Client: My target is a TonB-dependent receptor from Campylobacterales, possibly just one domain of it: MKSKPKTNICVIYYNKFDDSFVKSVPIENCTLNDIENVLLNVYPDEKHIQLDENGNEYLSGAYDITPEINKILFEKFGIKIDIENFSCQLEEEYE

The starting design is an 85-residue minibinder: MLSEQRKAVEEVLKSDRPIVVSVNDEVGGKIFRYRVVLLEGFVFVSIYLGGRLKDQLLFAKDSKPEEELAELIESRTEEVLKKYQ

Backbone model:
């Protein structure tokens, strides 16, 4: 069984006007299970974590950080995400 | 026509080293960007539309034939196109 490389769940910031990439900020101590629970609060009817052929879990999409998701992320991880000035998404990134 | 993403997949699967290949293909009048990465024996495929990541796939390098991987990427691209029409 092969294990996938280490990854982080990250907040990706894009410029709101031209969608250009601004920065990627990893969420410390955040697991895929944590993000699944966050996403199920907003998207309860979808499967967000997929399995590869070796049983490795991965986040198969990129998810807009809505005000509701932002609130949950603040409550769970203490992070403040500037969704007013940037378009922000949750993504899984390898190191 | 998805010939560029197939070339990217072929290039990545032939590599003995970590590699990143980015290409564009036009599907349904839209420009999709594909970022295909080999790292630590795994292939990561990222599918972008309008500068934003829309989908991501993860496979062990040896787990799928090249043609099957290319067809899966095409299928996932069609799902993105349908969702964001």
């Amino acid at each position: 069984m092969k294990s996938k490389p280490k990854t982080n769940i990250c907040v990706i910031y894009y410029n709101k006007f031209d969608d250009s990439f601004v920065k990627s900020v990893p969420i410390e101590n955040c697991t895929l299970n944590d993000i699944e629970n966050v996403l199920l609060n907003v998207y309860p009817d979808e499967k967000h974590i997929q399995l590869d052929e070796n049983g490795n879990e991965y986040l198969s999409g990129a998810y807009d950080i809505t005000p509701e998701i932002n609130k949950i992320l603040f409550e769970k991880f203490g992070i403040k995400i500037d969704i007013e000035n940037f378009s922000c998404q949750l993504e899984e990134e390898y190191e | 026509m998805l010939s560029e993403q197939r070339k990217a997949v072929e290039e990545v699967l032939k590599s003995d080293r970590p590699i990143v290949v980015s290409v564009n293909d036009e599907v349904g009048g839209k420009i999709f960007r594909y970022r295909v990465v080999l790292l630590e024996g795994f292939v990561f495929v990222s599918i972008y539309l309008g500068g934003r990541l829309k989908d991501q796939l993860l496979f062990a390098k040896d787990s799928k034939p090249e043609e099957e991987l290319a067809e899966l990427i095409e299928s996932r691209t069609e799902e993105v196109l349908k969702k964001y029409q």

How does it sit on the target?

Consultant: It has no reliable placement. All structures here are computed, and each verdict on binding is a prediction from a modeled interface score, not a measurement. Each candidate is made from, and compared with, the best design so far, called the reference.

Client: What does D55N do, on the binder's fourth strand?

Consultant: Without a dependable starting pose, Asp55 has no contacts to assign. The candidate is a better predicted binder and becomes the reference. Asn55 only grazes the target's Ser60, so the benefit may come from removing a negative charge near an acidic target.

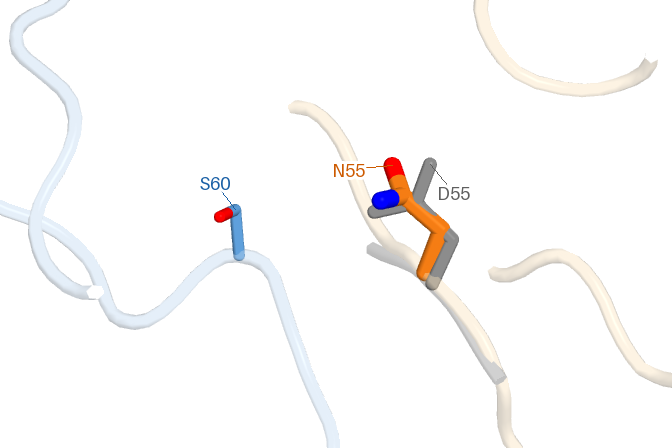
D55N beside target Ser60, with the old side chain gray, the new one orange and target residues blue. The close-ups each come from a single predicted structure, whose polar contacts are dashed; only those that persist from model to model count as bonds in the text.

Client: And F42L with A60K?

Consultant: Phe42, on binder strand 3, lies against the target's Lys2, Ser3, Lys4 and Pro5, while Ala60, on strand 4, makes a backbone hydrogen bond to target Glu53. Predicted affinity is far lower, and no reliable pose remains. Leucine may cover that stretch poorly, or the lysine may repel the target's lysines.

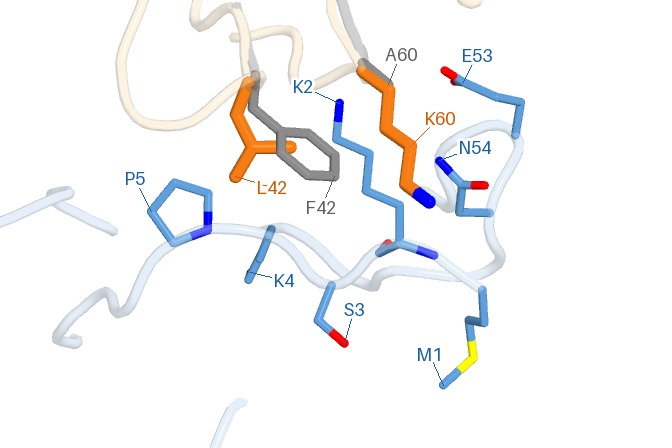
F42L and A60K overlaid on the reference pose, with target Met1 through Pro5, Glu53 and Asn54.

Client: How about E40S with L53S?

Consultant: The binder's loop residue Glu40 rests on target Pro5, and its strand 4 residue Leu53 meets target Ala62 and Glu91. The pair is predicted to destabilize the complex greatly. The binder cannot be placed with confidence, perhaps because two small serines offer too little packing surface.

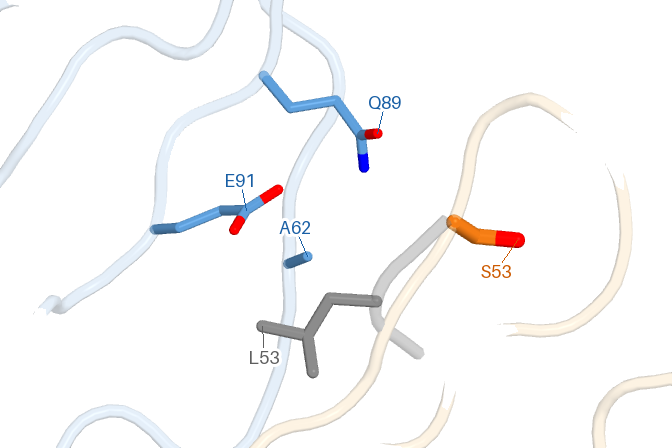
L53S overlaid on the reference pose, with target Ala62, Gln89 and Glu91.

Client: What about L58K alone?

Consultant: Leu58, on binder strand 4, nestles against the target's Lys4, Asp52 and Tyr58. This mutation is expected to reduce affinity sharply. No dependable pose survives, suggesting that the site needs a hydrophobic side chain and accommodates a charged one poorly.

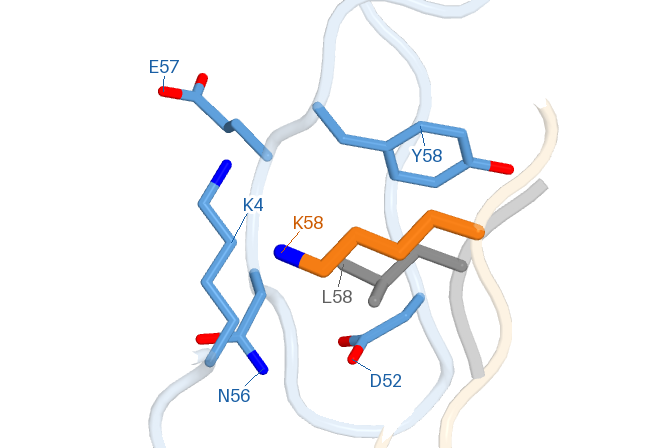
L58K overlaid on the reference pose, with target Lys4, Asp52 and Tyr58.

Client: And L39W together with R52T?

Consultant: Leu39, on binder strand 2, touches target Pro5 and Tyr94. Arg52, on strand 4, lies against target Tyr14, forms a salt bridge with Asp19 and hydrogen-bonds to Ser87. The candidate is far inferior by the score. Its placement is uncertain; threonine lacks arginine's reach and charge, and tryptophan may crowd its site, so either could be responsible.

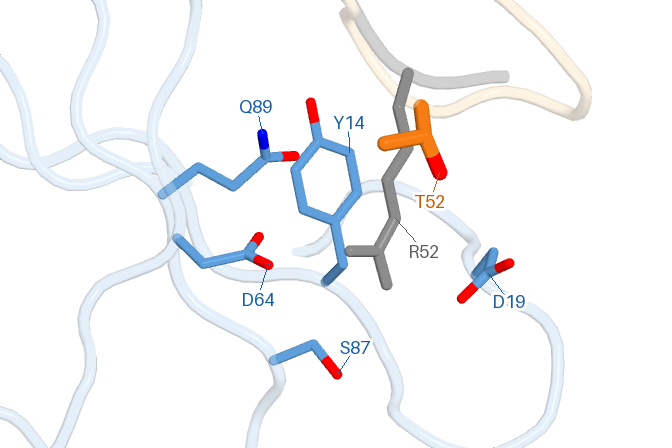
R52T overlaid on the reference pose, with target Tyr14, Asp19 and Ser87.

Client: What happens with L39I and F44V?

Consultant: The binder's Leu39 and its strand 3 residue Phe44 both contact target Pro5 and Tyr94. Predicted affinity is much higher, and both mutations join the reference. Ile39 now touches only Pro5, and Val44 only Tyr94. Elsewhere, binder Arg52 gains a salt bridge to target Asp64, Leu53 a backbone hydrogen bond to target Gln89, and Leu58 contact with target Tyr94. These beta-branched residues suit strands, and less bulk may let strand 4 settle closer.

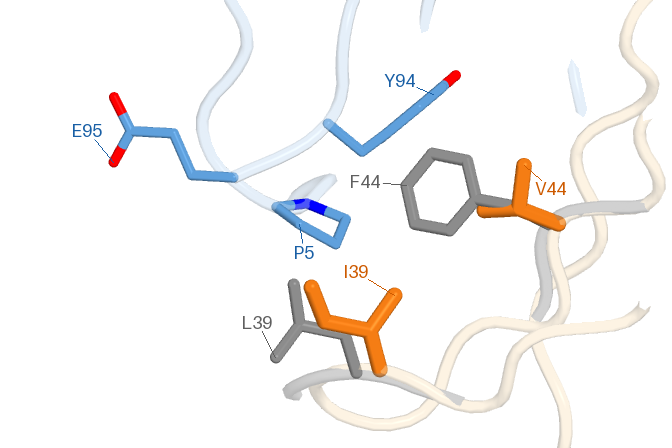
L39I and F44V with target Pro5, Tyr94 and Glu95.

Client: What does S63A do?

Consultant: Ser63, in a binder loop, leans on target Glu53. Predicted affinity is essentially unchanged, so the reference keeps serine. Alanine makes the same contact, suggesting that the hydroxyl adds little in this design.

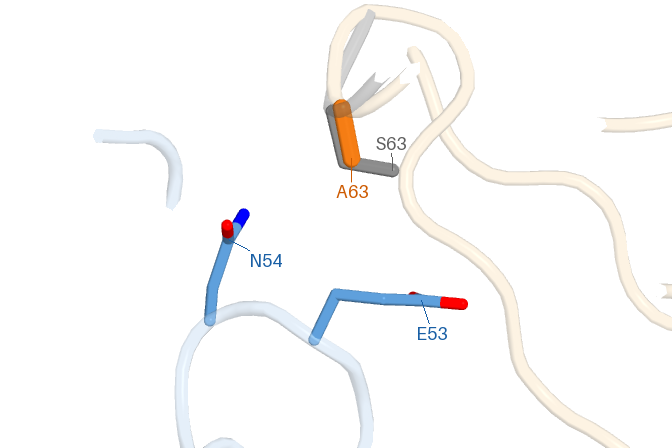
S63A with target Glu53 and Asn54.

Client: How do I39D and Q56I fare?

Consultant: Binder Ile39 sits against target Pro5. Gln56, on strand 4, pairs backbone to backbone with target Ser60 and hydrogen-bonds to the backbone of target Glu92. This is a much poorer predicted binder. Asp39 hardly reaches Pro5; Ile56 keeps the Ser60 pairing and meets target Tyr94, but loses the Glu92 bond. The bonds to target Asp64 and Gln89 also disappear. Either lost packing at 39 or lost polarity at 56 could explain it.

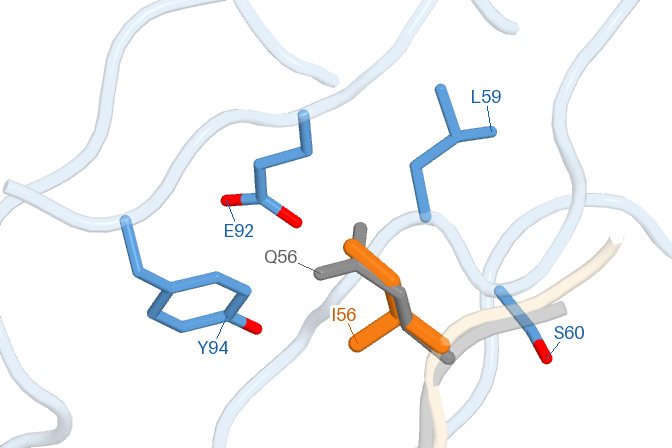
Q56I with target Leu59, Ser60, Glu92 and Tyr94.

Client: And K54L with L58K?

Consultant: On binder strand 4, Lys54 brushes target Ser60, Gly61 and Ala62, while Leu58 contacts target Lys4, Asp52, Tyr58 and Tyr94. The pair is predicted to destabilize the complex severely. There is no trustworthy pose, as with L58K alone, making that mutation the likelier cause.

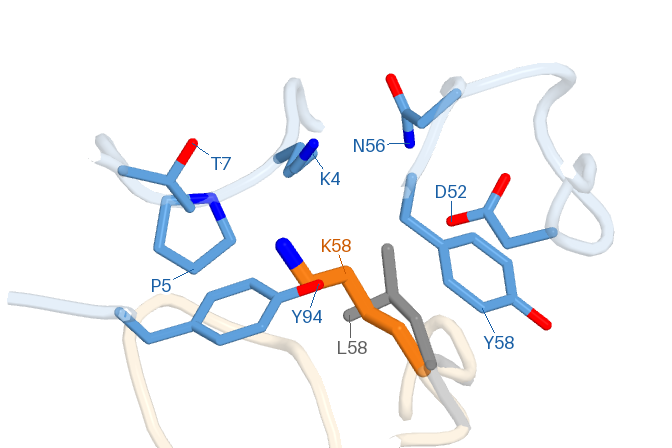
L58K overlaid on the reference pose, with target Lys4, Asp52, Tyr58 and Tyr94.

Client: What about L53P with N55G?

Consultant: Binder Leu53 touches target Ala62 and Glu91, and its backbone bonds to target Gln89. Binder Asn55 rests on target Ser60 and hydrogen-bonds to its backbone. Predicted affinity is lower. Pro53 contacts target Tyr14, Ala62, Gln89 and Glu91, but Gly55 only skims Ser60 and Gly61, and both hydrogen bonds and the bridge to target Asp64 are lost. Proline and glycine together may loosen the strand.

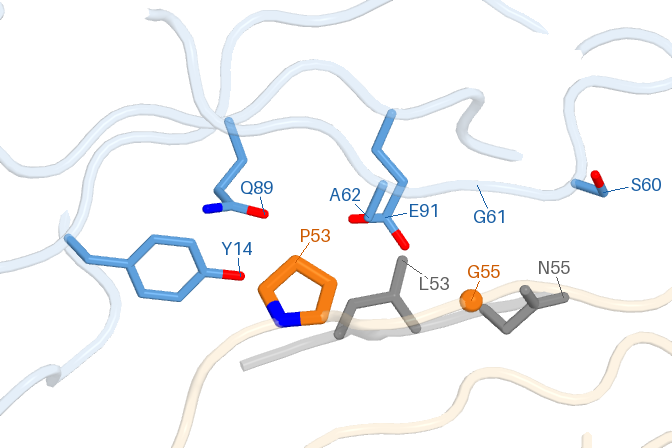
L53P and N55G with target Tyr14, Ser60, Ala62, Gln89 and Glu91.

Client: And V44N by itself?

Consultant: Binder Val44 lies against target Tyr94. The candidate is about level by the score, and the reference stands. Asn44 keeps that contact, and binder Gln56 gains packing on target Ser60, while the bonds from binder Arg52 to Asp64, Leu53 to Gln89 and Asn55 to Ser60 drop out. Position 44 apparently tolerates a compact polar residue.

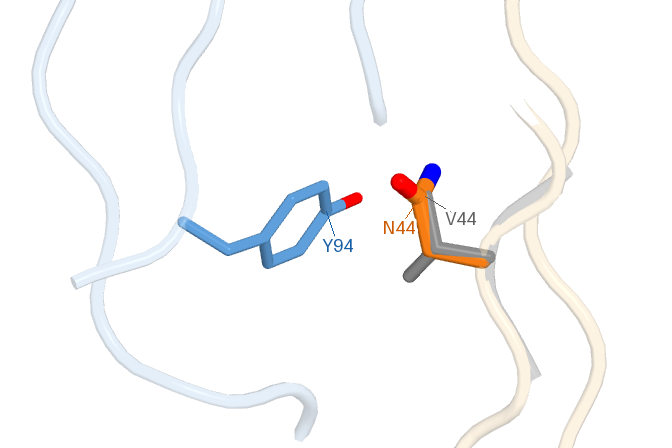
V44N with target Tyr94.

Client: What comes of G41W with V44Y?

Consultant: Gly41, in a binder loop, just reaches target Lys2, and Val44 touches target Tyr94. Together the mutations are expected to reduce affinity greatly. Trp41 lies on Lys2, Tyr44 covers target Pro5 and Tyr94, and binder Arg35, Val37 and Gln56 gain contacts. However, binder Arg52 loses its packing on target Asp19 and its Asp64 bridge, and Leu58 leaves Tyr94. The added bulk may displace more useful interactions.

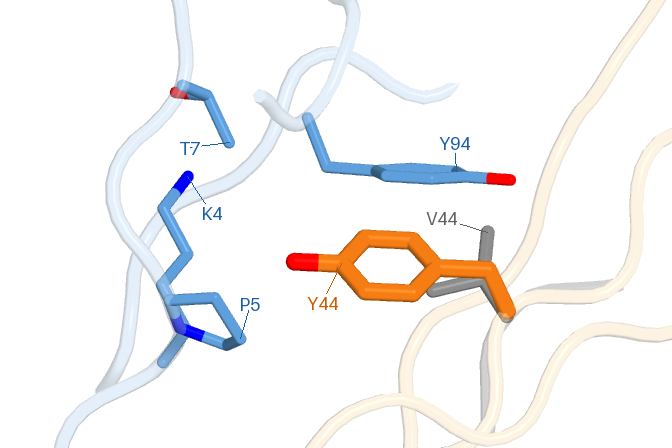
V44Y with target Lys4, Pro5, Thr7 and Tyr94.

Client: How about S46E and A60D?

Consultant: Ser46, on binder strand 3, has no consistent target contact; Ala60 bonds through its backbone to target Glu53. The pair is predicted to stabilize the complex and enters the reference. Glu46 also lacks a steady partner. Asp60 keeps the backbone bond, packs and forms a salt bridge with target Lys2, and hydrogen-bonds to target Asn54. Binder Gly41 and Ser63 gain hydrogen bonds to Lys2 and Glu53 respectively, though the bridge to target Asp64 goes. Charge pairing at Asp60 is a plausible reason, but neither mutation appears alone.

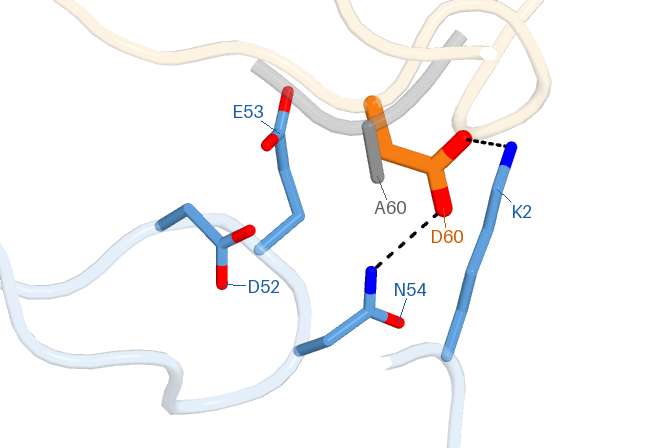
A60D with target Lys2, Asp52, Glu53 and Asn54.

Client: And Q5A with L53P?

Consultant: Gln5, on binder helix 1, makes no lasting target contact, and Leu53 touches target Ala62 and Glu91. Predicted affinity hardly moves, so neither mutation is kept. Pro53 holds the same partners, which may explain the tie, although binder Arg76 now meets target Gln50 and Lys83 forms a salt bridge with target Glu46.

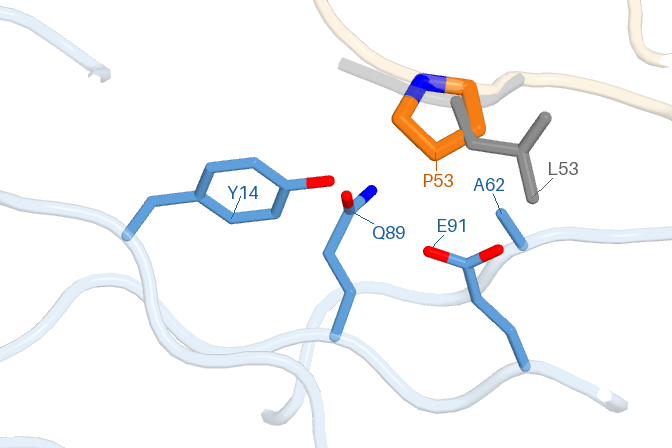
L53P with target Tyr14, Ala62, Gln89 and Glu91.

Client: What do N55A and A70V do?

Consultant: Binder Asn55 rests on target Ser60; Ala70, on helix 2, has no regular target partner. The candidate is a comparable predicted binder, leaving the reference unchanged. Ala55 only grazes Ser60, and binder Gln56 stops packing there. This fits the idea that losing aspartate at 55 matters more than gaining an amide.

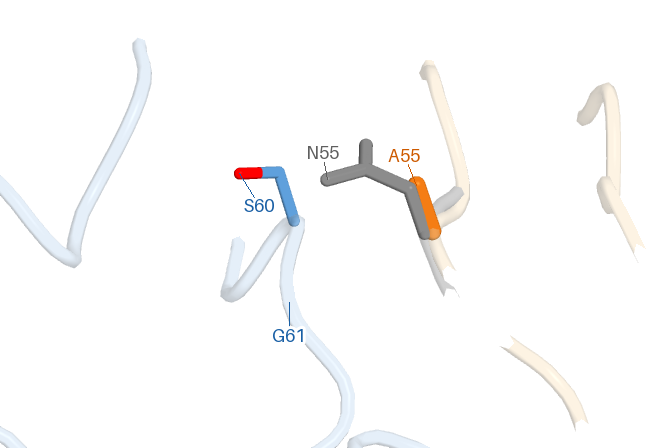
N55A with target Ser60 and Gly61.

Client: What about F32V with L53P?

Consultant: Phe32, on binder strand 2, has no persistent target contact, while Leu53 meets target Ala62 and Glu91. The candidate is superior by the score and becomes the reference. Val32 gains no contact, but Pro53 lies against target Tyr14 and makes a backbone hydrogen bond to Gln89. Binder Arg52 trades its bond to target Ser87 for the Asp64 bridge and packing on Gln89, and Gln56 bonds to the backbone of target Leu59. Proline's effect may depend on its companions, and the contacts do not explain Val32's part.

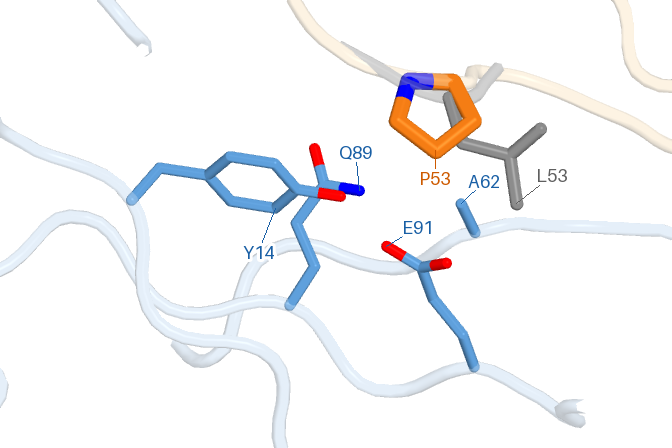
L53P with target Tyr14, Ala62, Gln89 and Glu91.

Client: Which design is best overall?

Consultant: The one carrying F32V, L39I, F44V, S46E, L53P, D55N and A60D: MLSEQRKAVEEVLKSDRPIVVSVNDEVGGKIVRYRVVLIEGFVVVEIYLGGRPKNQLLFDKDSKPEEELAELIESRTEEVLKKYQ

It has a confidently modeled interface and is a far better predicted binder than the start.

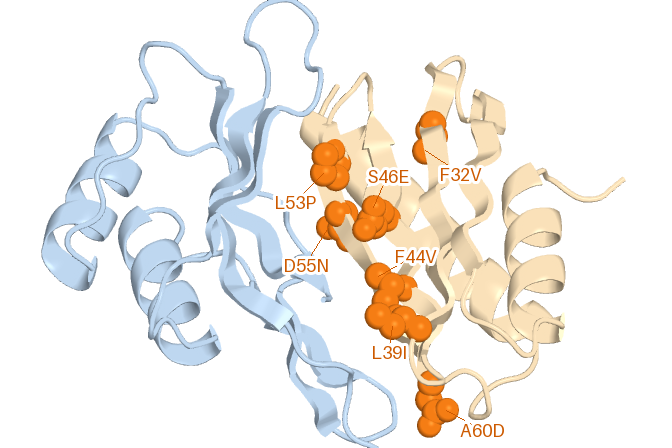
The final complex, with the target pale blue, the binder pale orange and side chains that differ from the start as orange spheres.

Client: What does this target want from a binder?

Consultant: The predictions favor an interface built on binder strand 4, with the backbones of Lys54 and Gln56 paired to target Ala62 and Ser60. Along it, they favor a long positive side chain at 52 for target Asp19 and Asp64, leucine or sometimes proline at 53, neutral asparagine or alanine at 55, a hydrogen-bonding side chain at 56, hydrophobic leucine at 58, and aspartate at 60 facing target Lys2.

Beside that strand, they favor the binder's aromatic Phe42 across target Lys2 through Pro5, hydrophobic Ile39 on Pro5, and a compact residue at 44 against target Tyr94.

The clearest things they disfavor in the binder are lysine at 58 and aspartate at 55. Paired mutations also argue, less certainly, against bulky aromatics at 39, 41 and 44, aspartate at 39, lysine at 60, and short polar residues at 52 and 53.